Q: Which surface does this minibinder cover on its target, a DUF1636 domain-containing protein from Rhodobacterales?

Target sequence: MSPAVVLHLCSTCDPSGFSGARDGLQAALSSAGIDAAVVAQPCMNACAAPVSLALQGAGRATYFFGGIDPEADLADIVATVKCYLASPEGWIEDATACGRLRHCLKGRIPALPRG

Starting binder sequence: ERLIYFSNDFDEVLEKFPEAKEALEKDAEIIVFKNLKGETIKAPAAYIKDKNGEIKKAFRPAINEDDGIAFAIFEY

A: It covers several target strands and the tail beyond them. The binder's first strand lies against target Gln41, Met44, Gln56 and Phe64, while its other strands meet the stretch from target Lys106 to Pro113. All structures and binding outcomes here come from prediction, not measurement. Each mutant is compared with the reference, the best design so far.

Q: What does E1S/A58S do?

A: It is predicted to boost binding. Binder Glu1 rests against target Gln56, whereas Ser1 hydrogen-bonds to it through the backbone, and Ser58 only grazes target Leu112. Binder Tyr47 gains a hydrogen bond to the backbone of target Arg114, while binder Arg60 loses one to target Pro110. Neither serine can take sole credit, and both enter the reference.

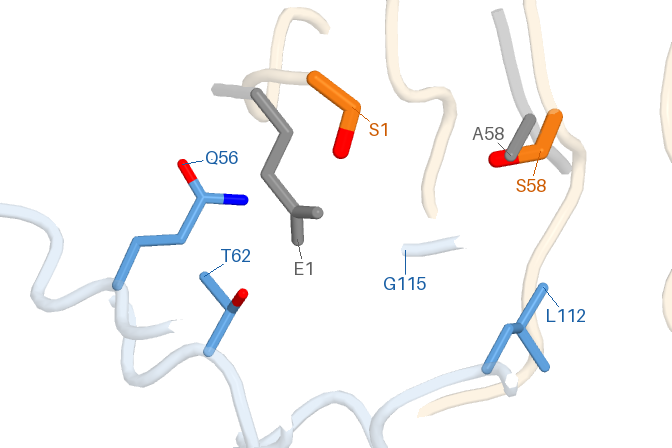
E1S/A58S near target Gln56 and Leu112, with old side chains gray, new ones orange and target residues blue. Each close-up shows one of several predicted models, with close polar atoms joined by dashes; only those that persist from model to model count as bonds in the text.

Q: And L3R/Y47K/I55P/A62V?

A: Predicted affinity decreases sharply, and no reliable pose emerges. In the reference, binder Leu3 packs against target Met44 and Phe64, Tyr47 and Ile55 meet the target's tail, and Ala62 touches target Ile109. Putting charges on greasy surfaces could be costly, though any of these mutations may be responsible.

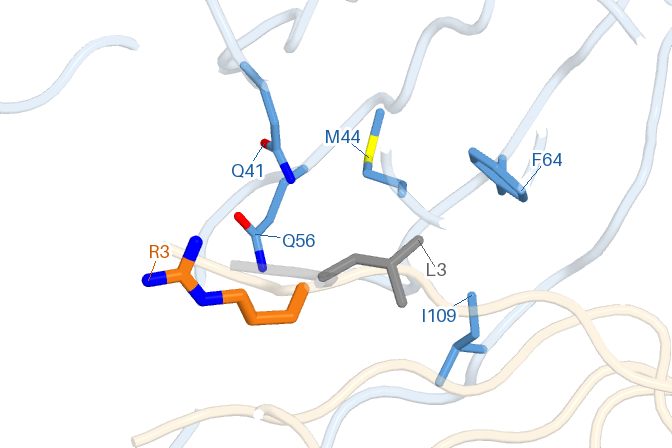
L3R laid onto the reference pose, near target Gln41, Met44 and Phe64.

Q: How does Y5D/V32T fare?

A: Predicted affinity is essentially unchanged, so the reference stays. Asp5 gives up the contact of binder Tyr5 with target Asn45, and binder position 32 has no steady partner before or after. The tyrosine ring appears dispensable.

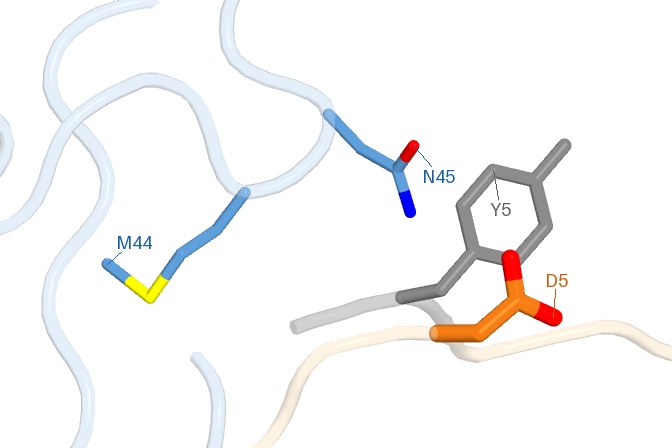
Y5D beside target Met44 and Asn45.

Q: What about F6L/I55T?

A: The calculation disfavors it. Binder Phe6 nestles among target Phe64, Lys106, Gly107 and Ile109, but Leu6 keeps only a backbone hydrogen bond to target Asn45. Leucine is hydrophobic too, yet may lack the ring's reach and flat face. Thr55 also drops the contact of binder Ile55 with target Arg114.

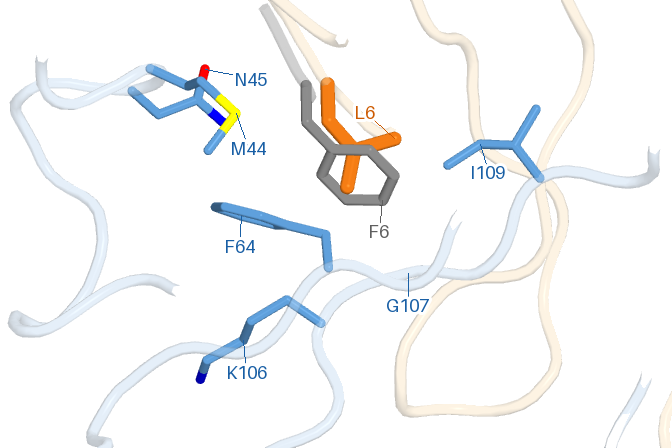
F6L among target Asn45, Phe64, Gly107 and Ile109.

Q: What happens with Y5L/I63E?

A: It is predicted to destabilize the complex greatly, leaving the binder's placement uncertain. Binder Ile63 pairs backbone to backbone with target Arg108, and glutamate is less suited to a strand than isoleucine. Since Tyr5 can be replaced by aspartate without evident cost, I63E is the likelier cause.

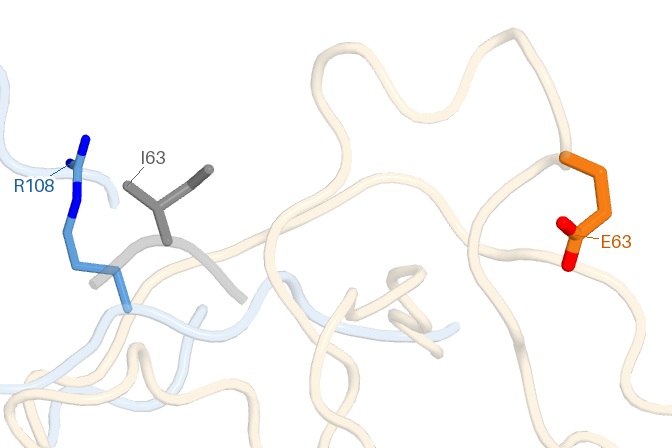
I63E laid onto the reference pose beside target Arg108.

Q: How does E29Q/R60M compare?

A: Predicted affinity decreases. Binder position 29 makes no steady contact either way. Met60 preserves the packing of binder Arg60 against target Ile109 and Leu112 and adds Pro113, but cannot replace its hydrogen bond to the backbone of target Gly115. Arginine's polar tip may therefore matter alongside its greasy stem.

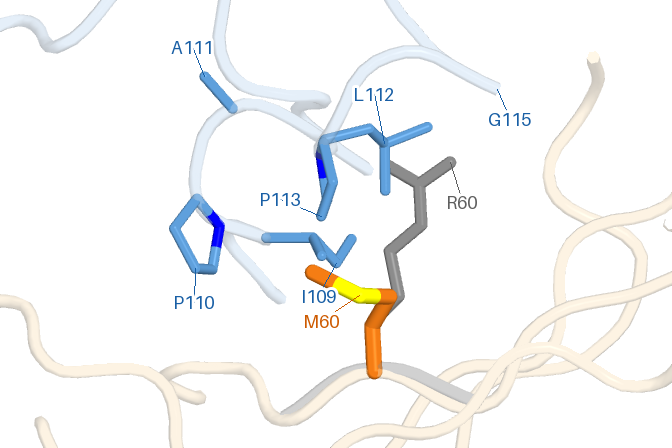
R60M near target Ile109, Leu112, Pro113 and Gly115.

Q: And F6H/E29K/P61D/E65A?

A: This is computed to be highly unfavorable, with no trustworthy pose. A more polar ring replaces binder Phe6 beside target Phe64, and alanine shortens binder Glu65, which leans on target Lys106. Binder Pro61 only brushes the target and Glu29 has no steady partner, but the individual effects cannot be separated.

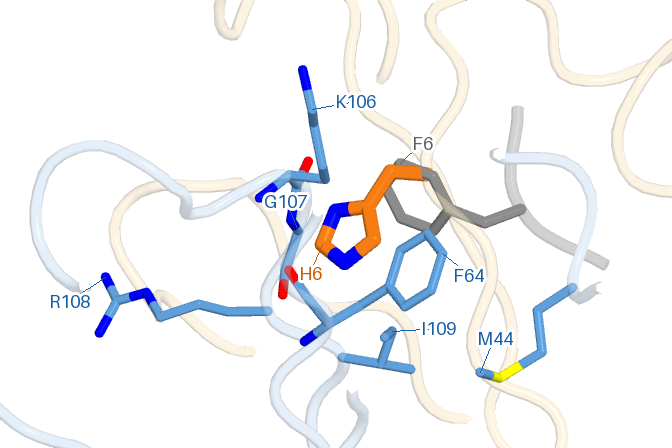
F6H laid onto the reference pose, near target Phe64, Gly107 and Ile109.

Q: What does Y5D/K26E/L36E/F74L do?

A: It is predicted to stabilize the complex. Binder Leu36 lies against target Arg108, whereas Glu36 forms a salt bridge with target Arg102. Binder Phe33 and Lys34 also pick up target Trp91. Asp5 and Glu26 have no steady partners, and Leu74 merely grazes target Ile109, giving up the packing of Phe74 there and on target Thr62. The salt bridge is a plausible source of the gain, though it is not isolated. This mutant becomes the reference.

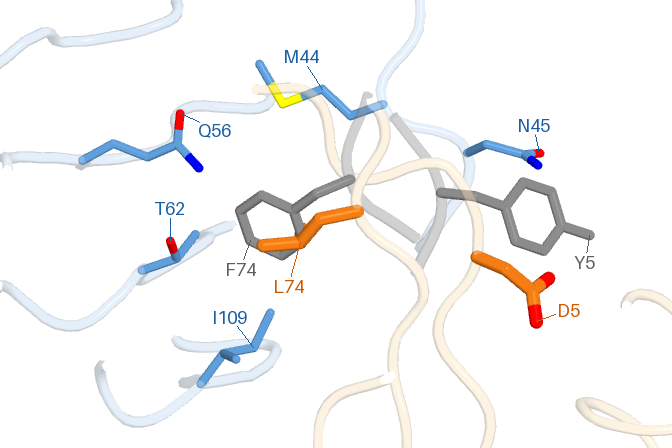
F74L and Y5D near target Asn45, Thr62 and Ile109.

Q: What about R2N/R60Y?

A: The calculation strongly disfavors it and finds no dependable pose. Binder Arg2 packs against target Gln41, and in this reference binder Arg60 lies along target Ile109 and Leu112 while hydrogen-bonding to the Pro110 backbone. Asparagine is shorter and tyrosine stiffer, so neither may reproduce those contacts.

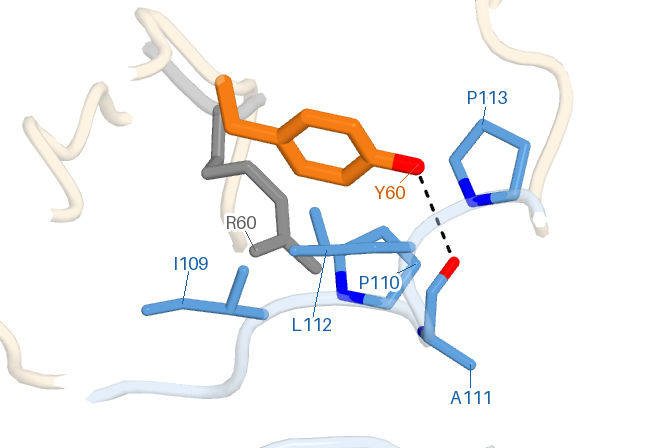
R60Y near target Ile109, Pro110 and Leu112.

Q: How does I31E/K34Y/A45G/R60E fare?

A: Predicted affinity falls steeply, and the pose is unresolved. Binder Ile31 and Arg60 both cover the target's nonpolar tail around Leu112, probably a poor place for carboxylates. Binder Lys34 bonds to target Trp91 through its backbone and Ala45 hardly reaches the target, so their roles are less clear.

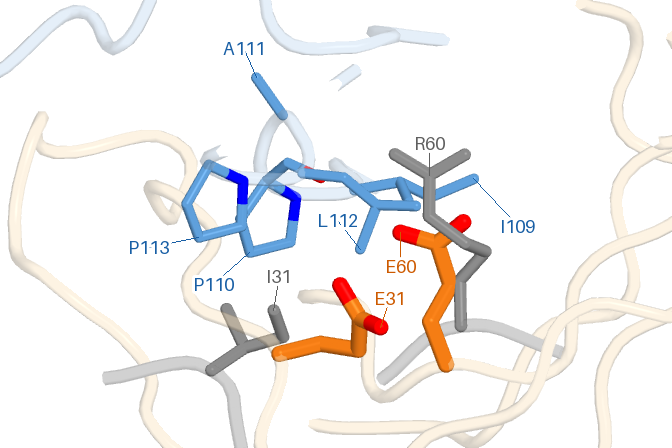
R60E and I31E laid onto the reference pose, near target Ile109, Pro110, Leu112 and Pro113.

Q: And S1G/L3R/E29D/Y47Q?

A: It is predicted to diminish binding greatly. Gly1 loses the hydrogen bond of binder Ser1 to target Gln56, and Arg3 trades the packing of Leu3 on target Phe64 for a hydrogen bond to target Asn45. Asp29 no longer reaches target Pro113, and Gln47 scarcely meets target Leu112, which Tyr47 covers. The new polar contact apparently cannot offset these losses.

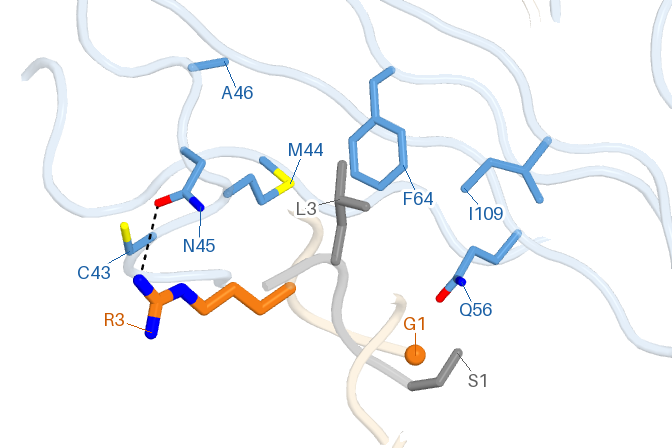
L3R and S1G near target Asn45, Gln56 and Phe64.

Q: What happens with R2H/L3M/I63V/E65M?

A: It is computed to be very unfavorable, and the binder shifts. His2 meets target His8 instead of Gln41, and Met3 loses target Phe64. Val63 retains the backbone pairing with target Arg108, but Met65 only packs against target Lys106, where binder Glu65 also makes a salt bridge and a backbone hydrogen bond. Those losses at positions 3 and 65 may contribute.

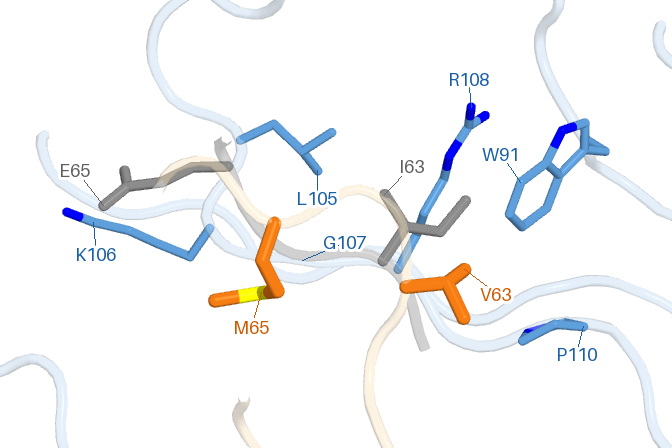
I63V and E65M near target Trp91, Lys106 and Arg108.

Q: How does L3I/E26K/R60W/I63Y compare?

A: Predicted affinity decreases markedly, with a shifted pose. Binder Ile3 touches more of the target than Leu3, including His8, Met44 and Thr62, and Lys26 stays clear. However, Trp60 loses target Leu112 and the hydrogen bond to Pro110, while Tyr63 loses target Trp91 and the pairing with Arg108. Extra packing in one spot does not seem to compensate for a disturbed strand elsewhere.

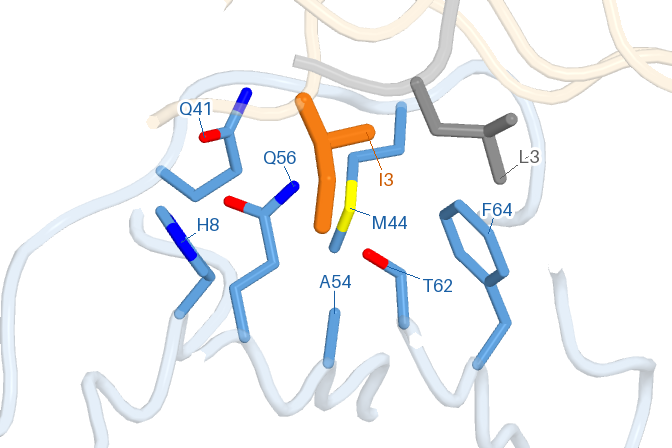
L3I among target His8, Met44, Thr62 and Phe64.

Q: What about E26K/E29L/E36F/E39K?

A: The calculation disfavors it heavily and gives no reliable pose. Phe36 cannot make the salt bridge of binder Glu36 with target Arg102, and Leu29 alters a contact with target Pro113. Binder positions 26 and 39 lack steady partners, but replacing all these acids makes the binder more positive, which may suit the target's basic residues poorly.

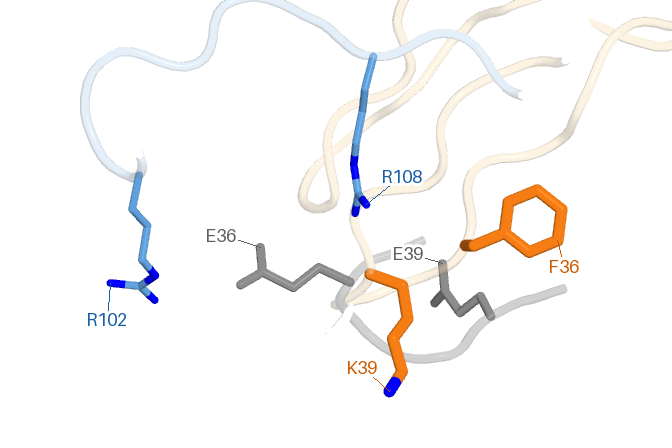
E36F and E39K laid onto the reference pose, near target Arg102 and Arg108.

Q: And S1Y/F6T?

A: This is predicted to destabilize the complex severely. Binder Tyr1 packs against target Gln56 and Thr62 and hydrogen-bonds to the latter, but Thr6 keeps none of the contacts of Phe6 with target Phe64 and Gly107. The salt bridge to target Arg102 also disappears. Losing the ring is the likelier cause, consistent with the other Phe6 mutants.

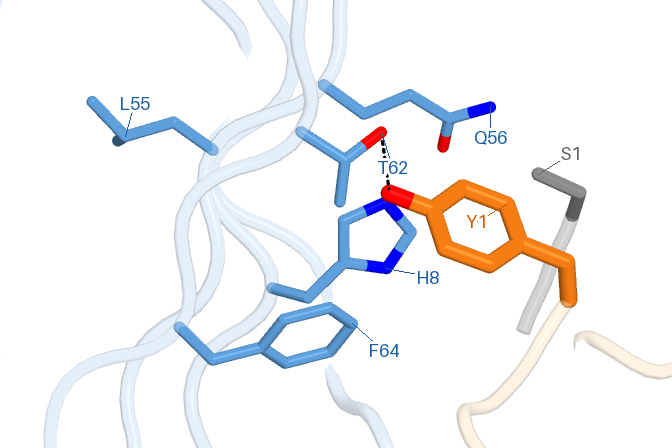
S1Y near target Gln56 and Thr62.

Q: What does R60E/E65N do?

A: Predicted affinity drops a long way, with no convincing pose. Unlike binder Arg60, glutamate cannot donate a hydrogen bond to the backbone of target Pro110, and Asn65 lacks the charge that pairs Glu65 with target Lys106. Either loss could matter.

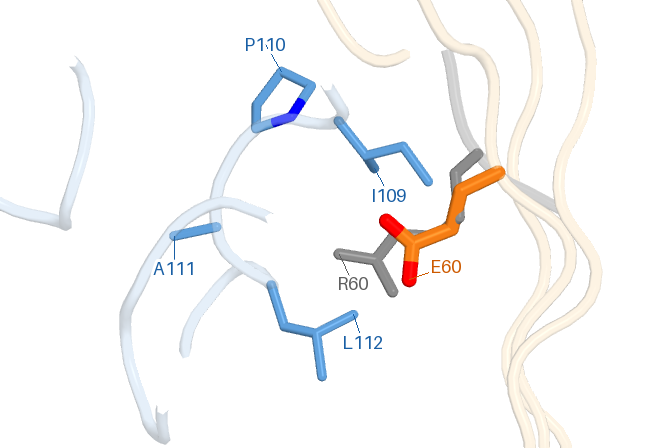
R60E near target Ile109, Pro110 and Leu112.

Q: How does R2A/R60L fare?

A: It is strongly disfavored by the calculation, and the placement is uncertain. Alanine removes most of the binder side chain that meets target Gln41. Leu60 could suit target Ile109 and Leu112 chemically, but it has neither arginine's length nor its hydrogen-bonding tip.

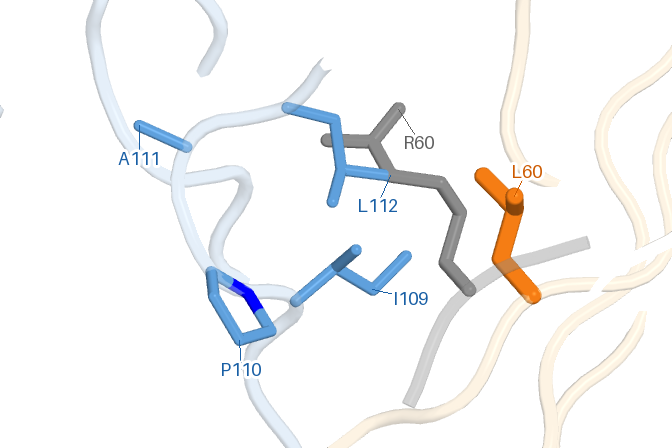
R60L near target Ile109, Pro110 and Leu112.

Q: What about F6V/A72I?

A: It is predicted to diminish binding drastically, again without a dependable pose. Valine is probably too short to replace binder Phe6 against target Phe64 and Gly107. Binder Ala72 already touches target Ile109, so isoleucine may crowd that spot.

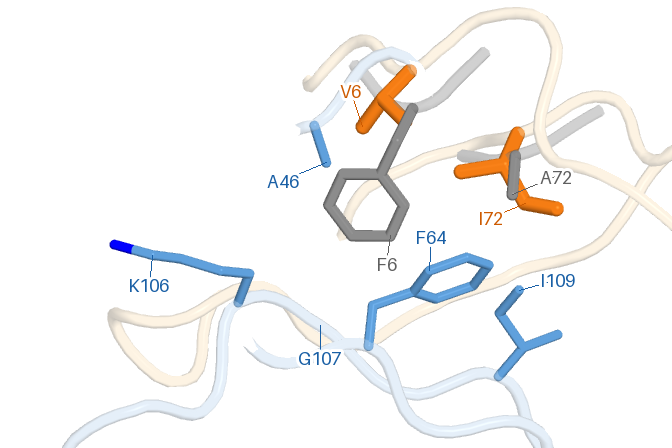
F6V and A72I near target Phe64, Gly107 and Ile109.

Q: And L3N/E65L?

A: It is computed to be highly unfavorable, and the pose moves. Polar Asn3 leaves target Phe64 and only brushes Gln41. Leu65 hardly reaches target Lys106, losing the salt bridge and backbone hydrogen bond of binder Glu65. Each site seems to receive the chemistry that the other needs.

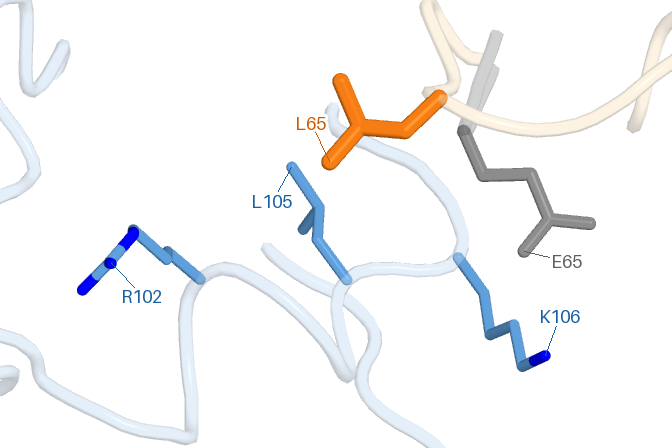
E65L near target Arg102, Leu105 and Lys106.

Q: Which design is best overall?

A: The one carrying E1S/Y5D/K26E/L36E/A58S/F74L. Its predicted binding is far better than the starting design's, and its interface is modelled with confidence.

Final binder sequence: SRLIDFSNDFDEVLEKFPEAKEALEEDAEIIVFKNEKGETIKAPAAYIKDKNGEIKKSFRPAINEDDGIAFAILEY

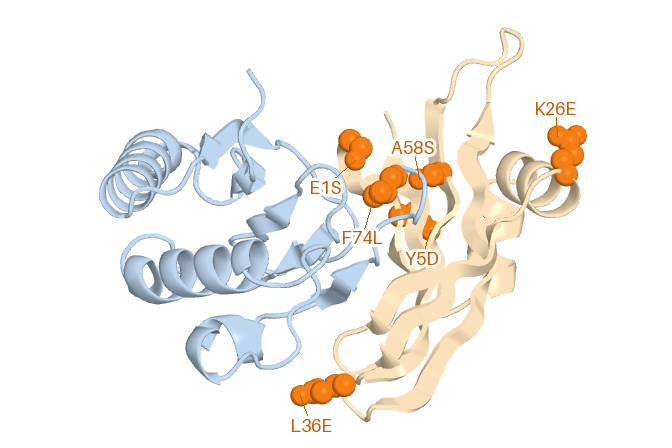
The final complex, with the target pale blue, the binder pale orange and side chains that differ from the start as orange spheres.

Q: What does this target want from a binder?

A: Because the mutations come in groups, single-site preferences are inferences. The predictions favor hydrophobic cover for target Phe64, supplied by binder Leu3 and the ring of Phe6, with Ser1 and Arg2 meeting target Gln56 and Gln41 nearby. Along the target's tail, they favor binder Ile31, Phe33 and Tyr47 around Pro110 to Pro113, small alanines at binder positions 62 and 72 against target Ile109, and binder Arg60, which combines packing with a hydrogen bond to the target backbone.

They also favor a strand-forming residue such as binder Ile63 pairing with target Arg108, and acids at binder positions 36 and 65 facing target Arg102 and Lys106. Binder Tyr5 appears expendable. The changes to avoid are replacing Phe6 or Arg60, putting polar side chains at binder positions 3 or 31, and removing the acids that meet the target's positive charges.